Single swaps in a nanobody against a GntR-type protein

Target, a bacterial HTH gntR-type domain-containing protein: MITIDYTSRLPLYEQIVERFQMLIIKGILPSGSQMPSVRALAVDLALNPNTIQKAYSMLEQQGYIFSVKGRGNFVADVHTQICEKQNRCKADLKELVSHARELDISEEECHRLIEEIYHTEVSHD

Starting nanobody, numbered sequentially like the target: QLQLVESGGGLVQAGGSMRLSCAASRNVSTWLLGWHRQAPGKQRELVAKIWNGKGQYADSVKGRFTISRDNTKNTVYLQMNSLKVEDTAVYYCAAYRVLYGEEYWGQGTQVTVSS

Backbone model:
């Protein structure tokens, strides 16, 4: 489980954003659940409330949480957003392969490139 | 440090009900709380978890078990209805401090469902 690292060069609000993103994507924080109030979380973490507010604003801008007036912030369902990003990626790949075919790049070479990418270890950053 | 103390387990007949409680030694209002269970010879499995009032449940207990919390008492509950012999297990309270990744477990309470 990733933890807040006060020795990191990333601003604290960005670390909080990344941490919540991971918890939401992994389903550890369920969609539709309410986020803690900024004040409650700031007290628990001994952080400036403005840092938490900035993190929440960024999470909302990115679609990971949403505000409901008078009720607070809620965890969004990111499965749909991930699926839409996957579909866009597939469409872009299809277009790129069409251009590769126009340049006489063979199907065999495209397969080789794909195999090279999938067999290269992906960094965890 | 956090201490978690479960209570409310025991013997119950199939079809019966039981409520487990888990008291935390400090404020856990911003924590993810949950119940797991381990039947003899089986791996520990998630039963239910609650994040700020919203519960999620294992398929095997949906509609029968309800997780809830009382932040004024720093306590999480598991209401278990329509109990089955298959629900027999040691039930563990768990607390997870989001953002810090700290995870704490209680010592467990036995639930035995007789036919």
């Amino acid at each position: 489980m990733i933890t807040i690292d006060y020795t990191s060069r990333l601003p604290l609000y960005e670390q909080i954003v990344e941490r919540f993103q991971m918890l939401i994507i992994k389903g550890i924080l369920p969609s539709g659940s309410q986020m803690p109030s900024v004040r409650a979380l700031a007290v628990d973490l001994a952080l400036n409330p403005n840092t938490i507010q900035k993190a929440y604003s960024m999470l909302e801008q990115q679609g990971y949480i949403f505000s409901v007036k008078g009720r607070g912030n809620f965890v969004a369902d990111v499965h749909t957003q991930i699926c839409e990003k996957q579909n866009r990626c597939k469409a872009d790949l299809k277009e790129l392969v069409s251009h590769a075919r126009e340049l006489d790049i063979s199907e065999e070479e495209c397969h080789r490139l794909i195999e090279e990418i999938y067999h290269t270890e992906v960094s965890h950053d | 440090q956090l201490q978690l103390v479960e209570s409310g387990g025991g013997l119950v007949q199939a079809g019966g009900s039981m409520r487990l409680s888990c008291a935390a030694s400090r404020n856990v209002s911003t924590w993810l709380l949950g119940w797991h269970r381990q039947a003899p010879g089986k791996q520990r499995e998630l039963v239910a978890k609650i994040w700020n009032g919203k519960g999620q449940y294992a398929d095997s207990v949906k509609g029968r078990f309800t997780i809830s919390r009382d932040n004024t008492k720093n306590t999480v509950y598991l209401q278990m209805n329509s109990l089955k012999v298959e629900d027999t297990a040691v039930y563990y309270c768990a607390a997870y401090r989001v953002l810090y990744g700290e995870e704490y477990w209680g010592q467990g309470t036995q639930v035995t469902v007789s036919s």

All structures and outcomes here were predicted by computer, and none was measured at the bench.

Mutant 1. Taken on its own, arginine 26 to asparagine in CDR1 appeared neutral for predicted binding. The arginine had only grazed target Asp44, and the asparagine made no lasting contact, so there was probably little to lose. Contacts shifted in the binder's CDR2 without net benefit, and the starting design remained the running best.

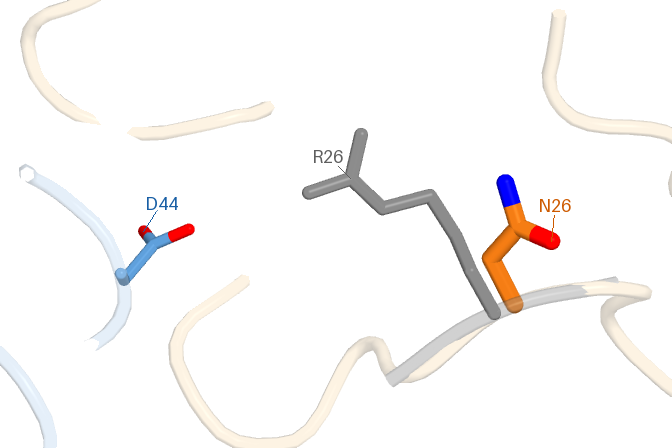
Arginine 26 (gray) to asparagine (orange), with target Asp44 in blue. Each close-up shows one of several predicted models, with close polar atoms joined by dashes; some don't hold up in repeat predictions, and the text doesn't count them.

Mutant 2. With the running best as the baseline, glycine 101 to threonine in CDR3 kept predicted affinity about level. Both residues merely brushed target Met1 and Thr3. Hydrogen bonds from binder Tyr96 to target Arg19 and from binder Leu99 to target Ile4 dropped out at no evident cost. Gly101 stayed.

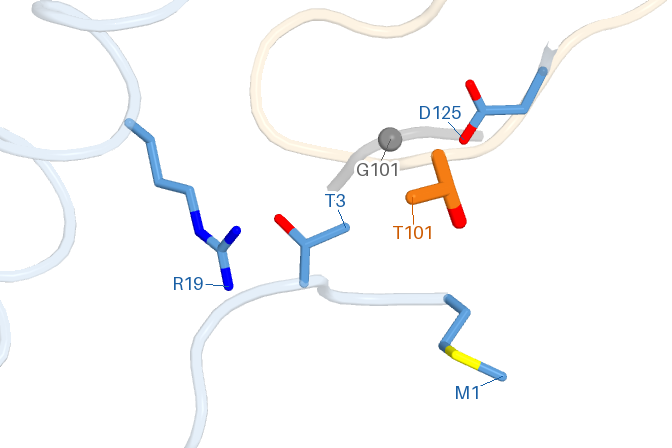
Glycine 101 to threonine, with target Met1, Thr3 and Arg19.

Mutant 3. Carrying tryptophan 51 to phenylalanine in CDR2, the binder was expected to attach about as firmly. The smaller ring still lay against target Leu29 and Pro36, but gave up Pro30 and the hydrogen bond to the Gln34 backbone. An aromatic face on this nonpolar patch seemed to matter more than that bond. Trp51 was retained.

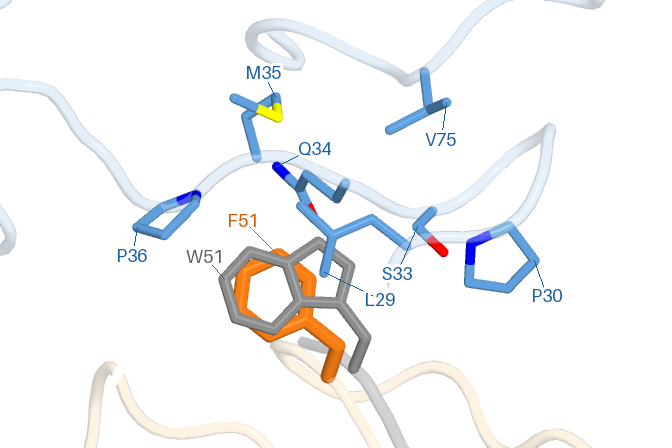
Tryptophan 51 to phenylalanine, with target Leu29, Pro30, Gln34 and Pro36.

Mutant 4. In terms of predicted binding, leucine 32 to valine in CDR1 left the binder on par with the running best. Leucine had skimmed target Ile28, and valine skimmed both Ile28 and Leu29. Either aliphatic side chain apparently suited so marginal a contact, and the swap was set aside.

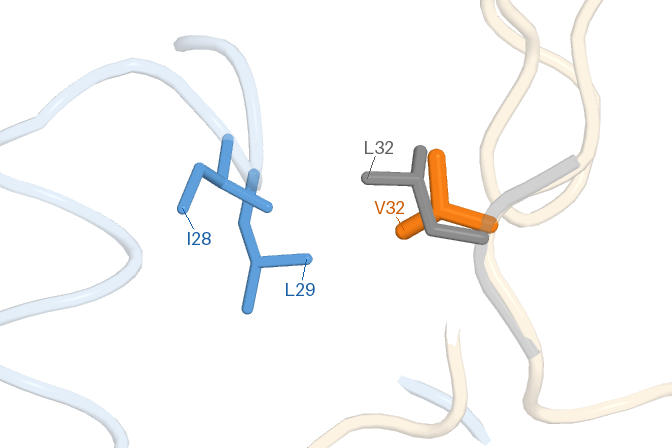
Leucine 32 to valine, with target Ile28 and Leu29.

Mutant 5. On its own, leucine 99 to phenylalanine in CDR3 appeared to disfavor binding in the prediction. Leucine had nestled among target Ile16, Arg19, Phe20 and Leu45, with its backbone hydrogen-bonded to that of target Ile4. The mutant could not be placed reliably, so its contacts were unknown. The larger, rigid ring may not have fitted this mostly hydrophobic pocket. Leu99 stayed.

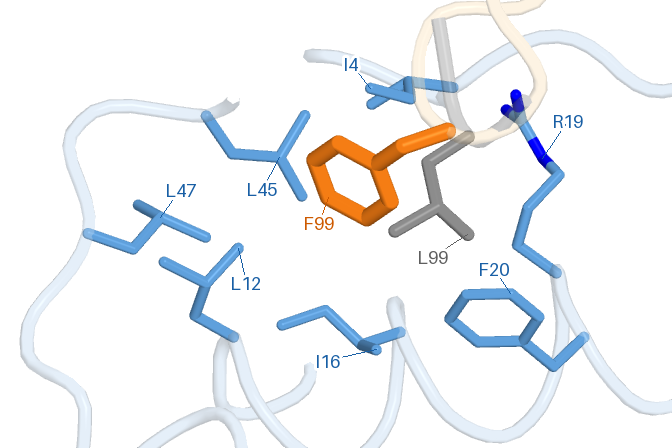
Leucine 99 to phenylalanine, with target Ile4, Ile16, Arg19, Phe20 and Leu45.

Mutant 6. Against the running best, tyrosine 96 to valine in CDR3 held computed affinity near baseline. Valine kept the contact with target Met1 but had no hydroxyl to bond with Arg19, while binder Tyr100 settled against target Tyr6. The bond to Arg19 looked dispensable, though nothing was gained by replacing Tyr96, and it remained.

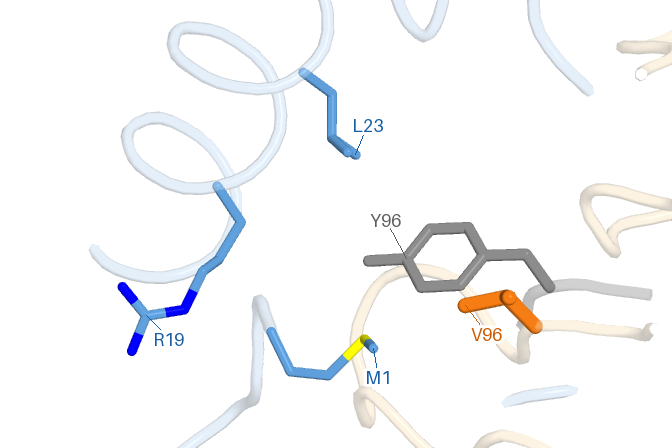
Tyrosine 96 to valine, with target Met1, Arg19 and Leu23.

Mutant 7. With glycine 53 to asparagine in CDR2, the binder was predicted to attach more firmly. Neither residue had a stable contact with the target, and binder Tyr96 lost its hydrogen bond to target Arg19, so the contacts did not explain the gain. Replacing a flexible glycine may have influenced the loop's shape. This mutant became the running best.

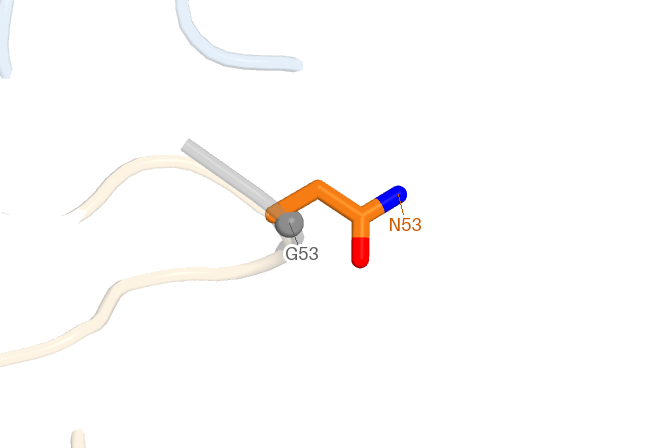
Glycine 53 to asparagine, with no target residue near enough to draw.

Mutant 8. For modelled binding, lysine 54 to valine in CDR2 put the binder roughly level with the new running best. Both side chains rested against target Pro30 and Ser33, but only lysine hydrogen-bonded to the Ser31 backbone. That bond presumably added little beyond the packing. Lys54 was kept.

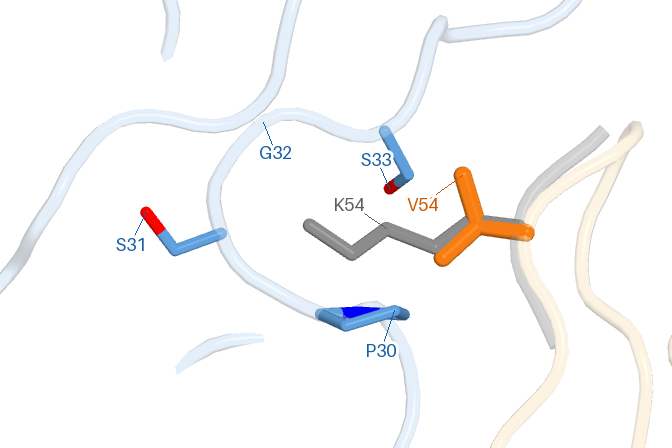
Lysine 54 to valine, with target Pro30, Ser31 and Ser33.

Mutant 9. Taken alone, tyrosine 100 to phenylalanine in CDR3 looked neutral for computed binding. Removing the hydroxyl cost hydrogen bonds to target Tyr6 and the Leu45 backbone, while the ring stayed on Leu45 and picked up Ile4. Binder Val98 also met target Leu23, and binder Tyr96 regained its bond to target Arg19. Gains may have offset losses, and the swap was not carried forward.

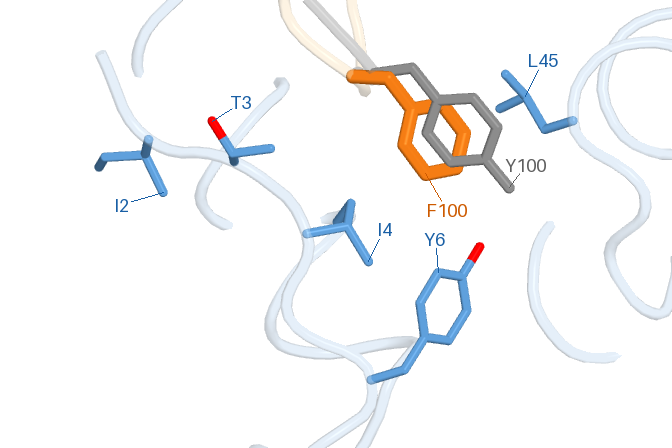
Tyrosine 100 to phenylalanine, with target Ile4, Tyr6 and Leu45.

Mutant 10. Relative to the running best, threonine 30 to asparagine in CDR1 lowered predicted affinity sharply. Threonine had fitted against target Pro36, Ala40, Leu41 and Asp44 while hydrogen-bonding to Asp44. No trustworthy bound arrangement emerged for the mutant. The site probably suited threonine's compact pairing of a methyl and a hydroxyl, which a longer, more polar amide could not reproduce. Thr30 stayed.

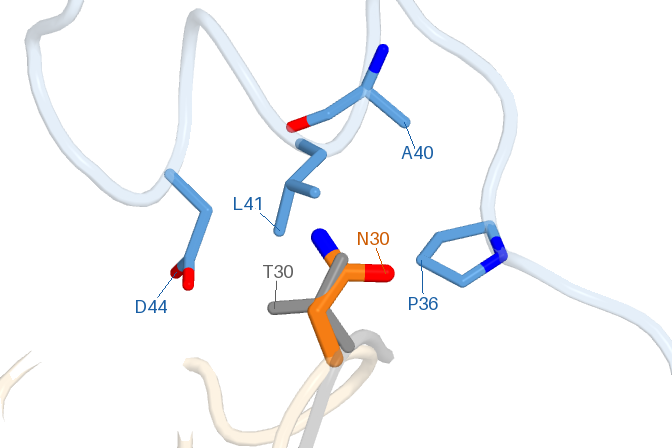
Threonine 30 to asparagine, with target Pro36, Ala40, Leu41 and Asp44.

Mutant 11. Carrying asparagine 52 to glycine in CDR2, the binder was expected to hold the target more firmly. Asparagine had leaned on target Gln34 and hydrogen-bonded to its backbone, whereas glycine hardly reached it. The lost contacts did not account for the improvement, but glycine may have eased the turn beside the binder's Trp51 and Asn53. The running best now carried both Gly52 and Asn53.

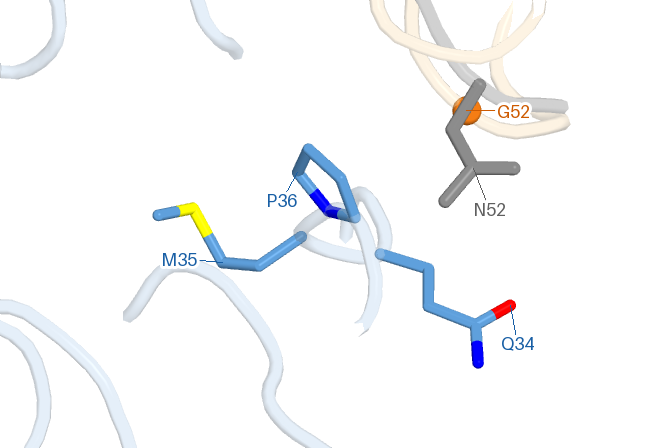
Asparagine 52 to glycine, with target Gln34, Met35 and Pro36.

Mutant 12. As for predicted binding, glycine 101 to asparagine in CDR3 left the binder comparable to the running best. In this background the glycine had no persistent target contact, and asparagine only brushed target Thr3. The amide apparently found no hydrogen-bonding partner on the target, and the swap was dropped.

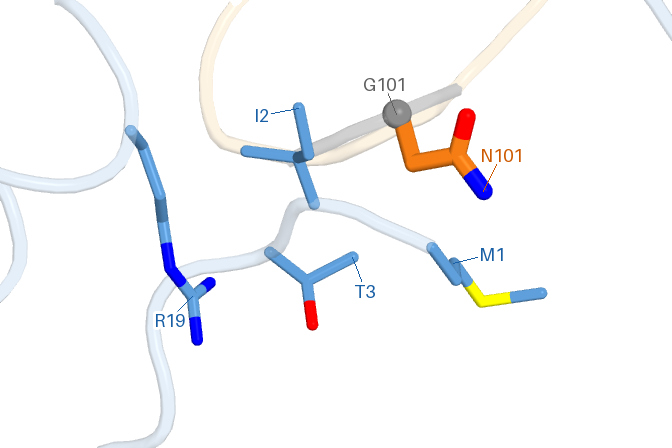
Glycine 101 to asparagine, with target Met1, Ile2, Thr3 and Arg19.

Mutant 13. By itself, tyrosine 96 to isoleucine appeared to make little difference to modelled binding. The tyrosine no longer engaged the target consistently, whereas isoleucine lay against target Met1. Binder Leu99 gained packing and a backbone hydrogen bond with target Ile4, and binder Tyr100 bonded to target Tyr6. These additions brought no clear advantage, so Tyr96 stayed.

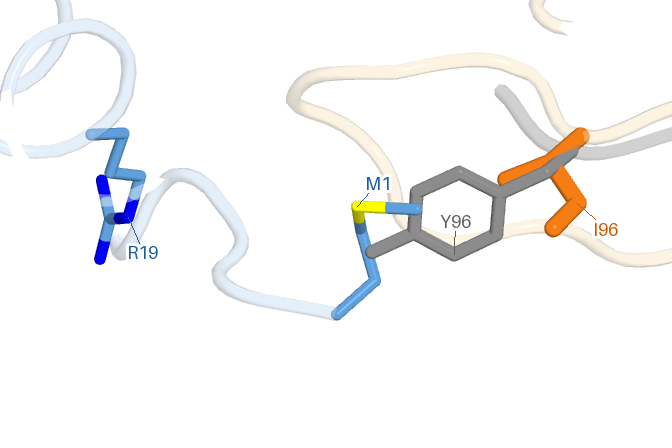
Tyrosine 96 to isoleucine, with target Met1 and Arg19.

Mutant 14. With the running best as the reference, glycine 101 to tyrosine left predicted affinity about where it was. Even this large ring, like the glycine, formed no lasting target contact. Together with the threonine and asparagine mutants, this suggested a tolerant position at the edge of the interface. Gly101 was retained.

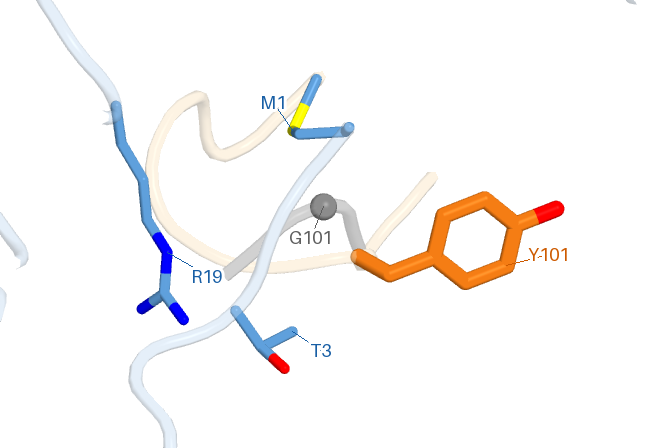
Glycine 101 to tyrosine, with target Met1, Thr3 and Arg19.

Mutant 15. Bearing tyrosine 96 to tryptophan, the binder was predicted to attach with similar firmness. Unlike the tyrosine, the indole rested on target Met1. Binder Leu99 recovered its backbone bond to target Ile4, and binder Tyr100 gained contact with Ile4 and a bond to target Tyr6. Valine, isoleucine and tryptophan had now fared alike, suggesting that size mattered little here. The running best was unchanged.

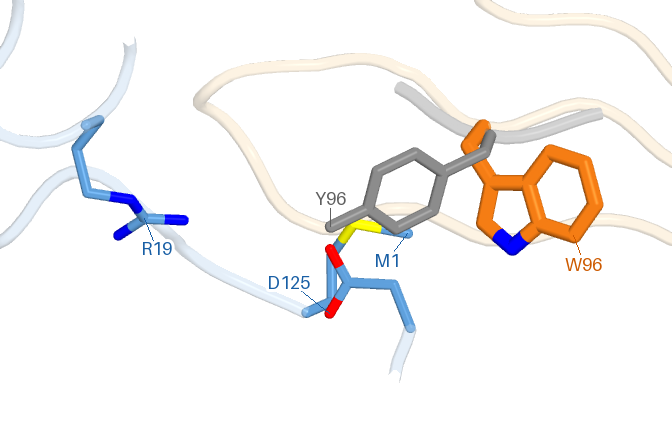
Tyrosine 96 to tryptophan, with target Met1, Arg19 and Asp125.

Mutant 16. In terms of predicted binding, tyrosine 100 to leucine in CDR3 made the binder superior to the running best. Both residues sat against target Leu45, and neighboring binder Leu99 regained its backbone hydrogen bond to target Ile4. That bond had also returned in mutants 13 and 15 without benefit, so it was unlikely to be the whole reason. Since phenylalanine had been neutral in an earlier background, a smaller aliphatic side chain may have fitted better than a ring. The swap was kept.

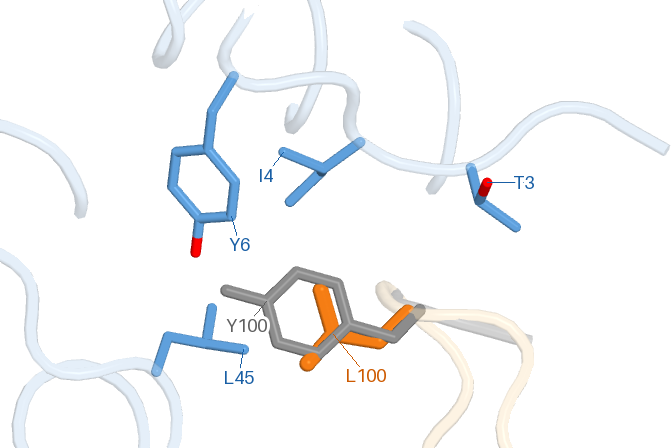
Tyrosine 100 to leucine, with target Thr3, Ile4, Tyr6 and Leu45.

The best design overall was mutant 16, which combined Gly52, Asn53 and Leu100. It was predicted to bind far better than the start, and its interface was modelled with confidence.

Final sequence: QLQLVESGGGLVQAGGSMRLSCAASRNVSTWLLGWHRQAPGKQRELVAKIWGNKGQYADSVKGRFTISRDNTKNTVYLQMNSLKVEDTAVYYCAAYRVLLGEEYWGQGTQVTVSS

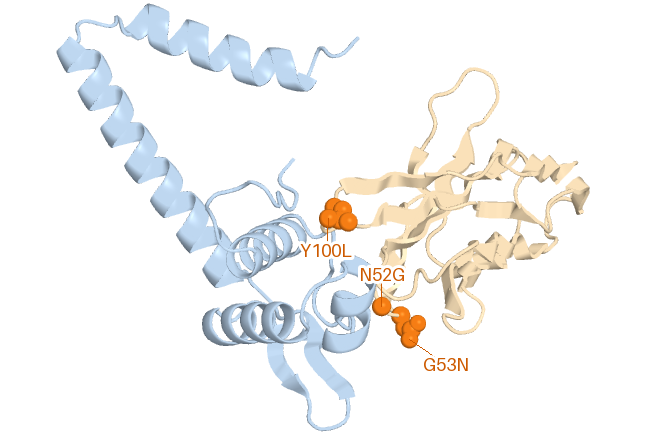
The final complex, with the target pale blue, the binder pale orange and the side chains that differ from the start as orange spheres.

The predictions favored a binder with closely fitting side chains against the target's helices. Binder Thr30 supplied a small nonpolar surface for target Pro36, Ala40 and Leu41, plus a hydrogen bond to Asp44. In the final model, that aspartate also formed salt bridges with binder Arg26 and Arg97 and a hydrogen bond with binder Trp31. In CDR3, Leu99 sat among target Ile4, Arg19, Phe20, Leu41 and Leu45, and leucine was preferred to tyrosine at binder position 100, beside target Leu45.

In CDR2, either aromatic residue tried at position 51 served to cover target Leu29 and Pro36. The predictions favored asparagine at 53 and, alongside it, glycine at 52, possibly for loop shape. Binder positions 26, 32, 54, 96 and 101 tolerated the swaps tried without improving, and extra contacts alone were a poor guide to predicted affinity. The changes to avoid were those in the snug sites: a bulky phenylalanine at binder position 99 and, above all, asparagine in place of Thr30.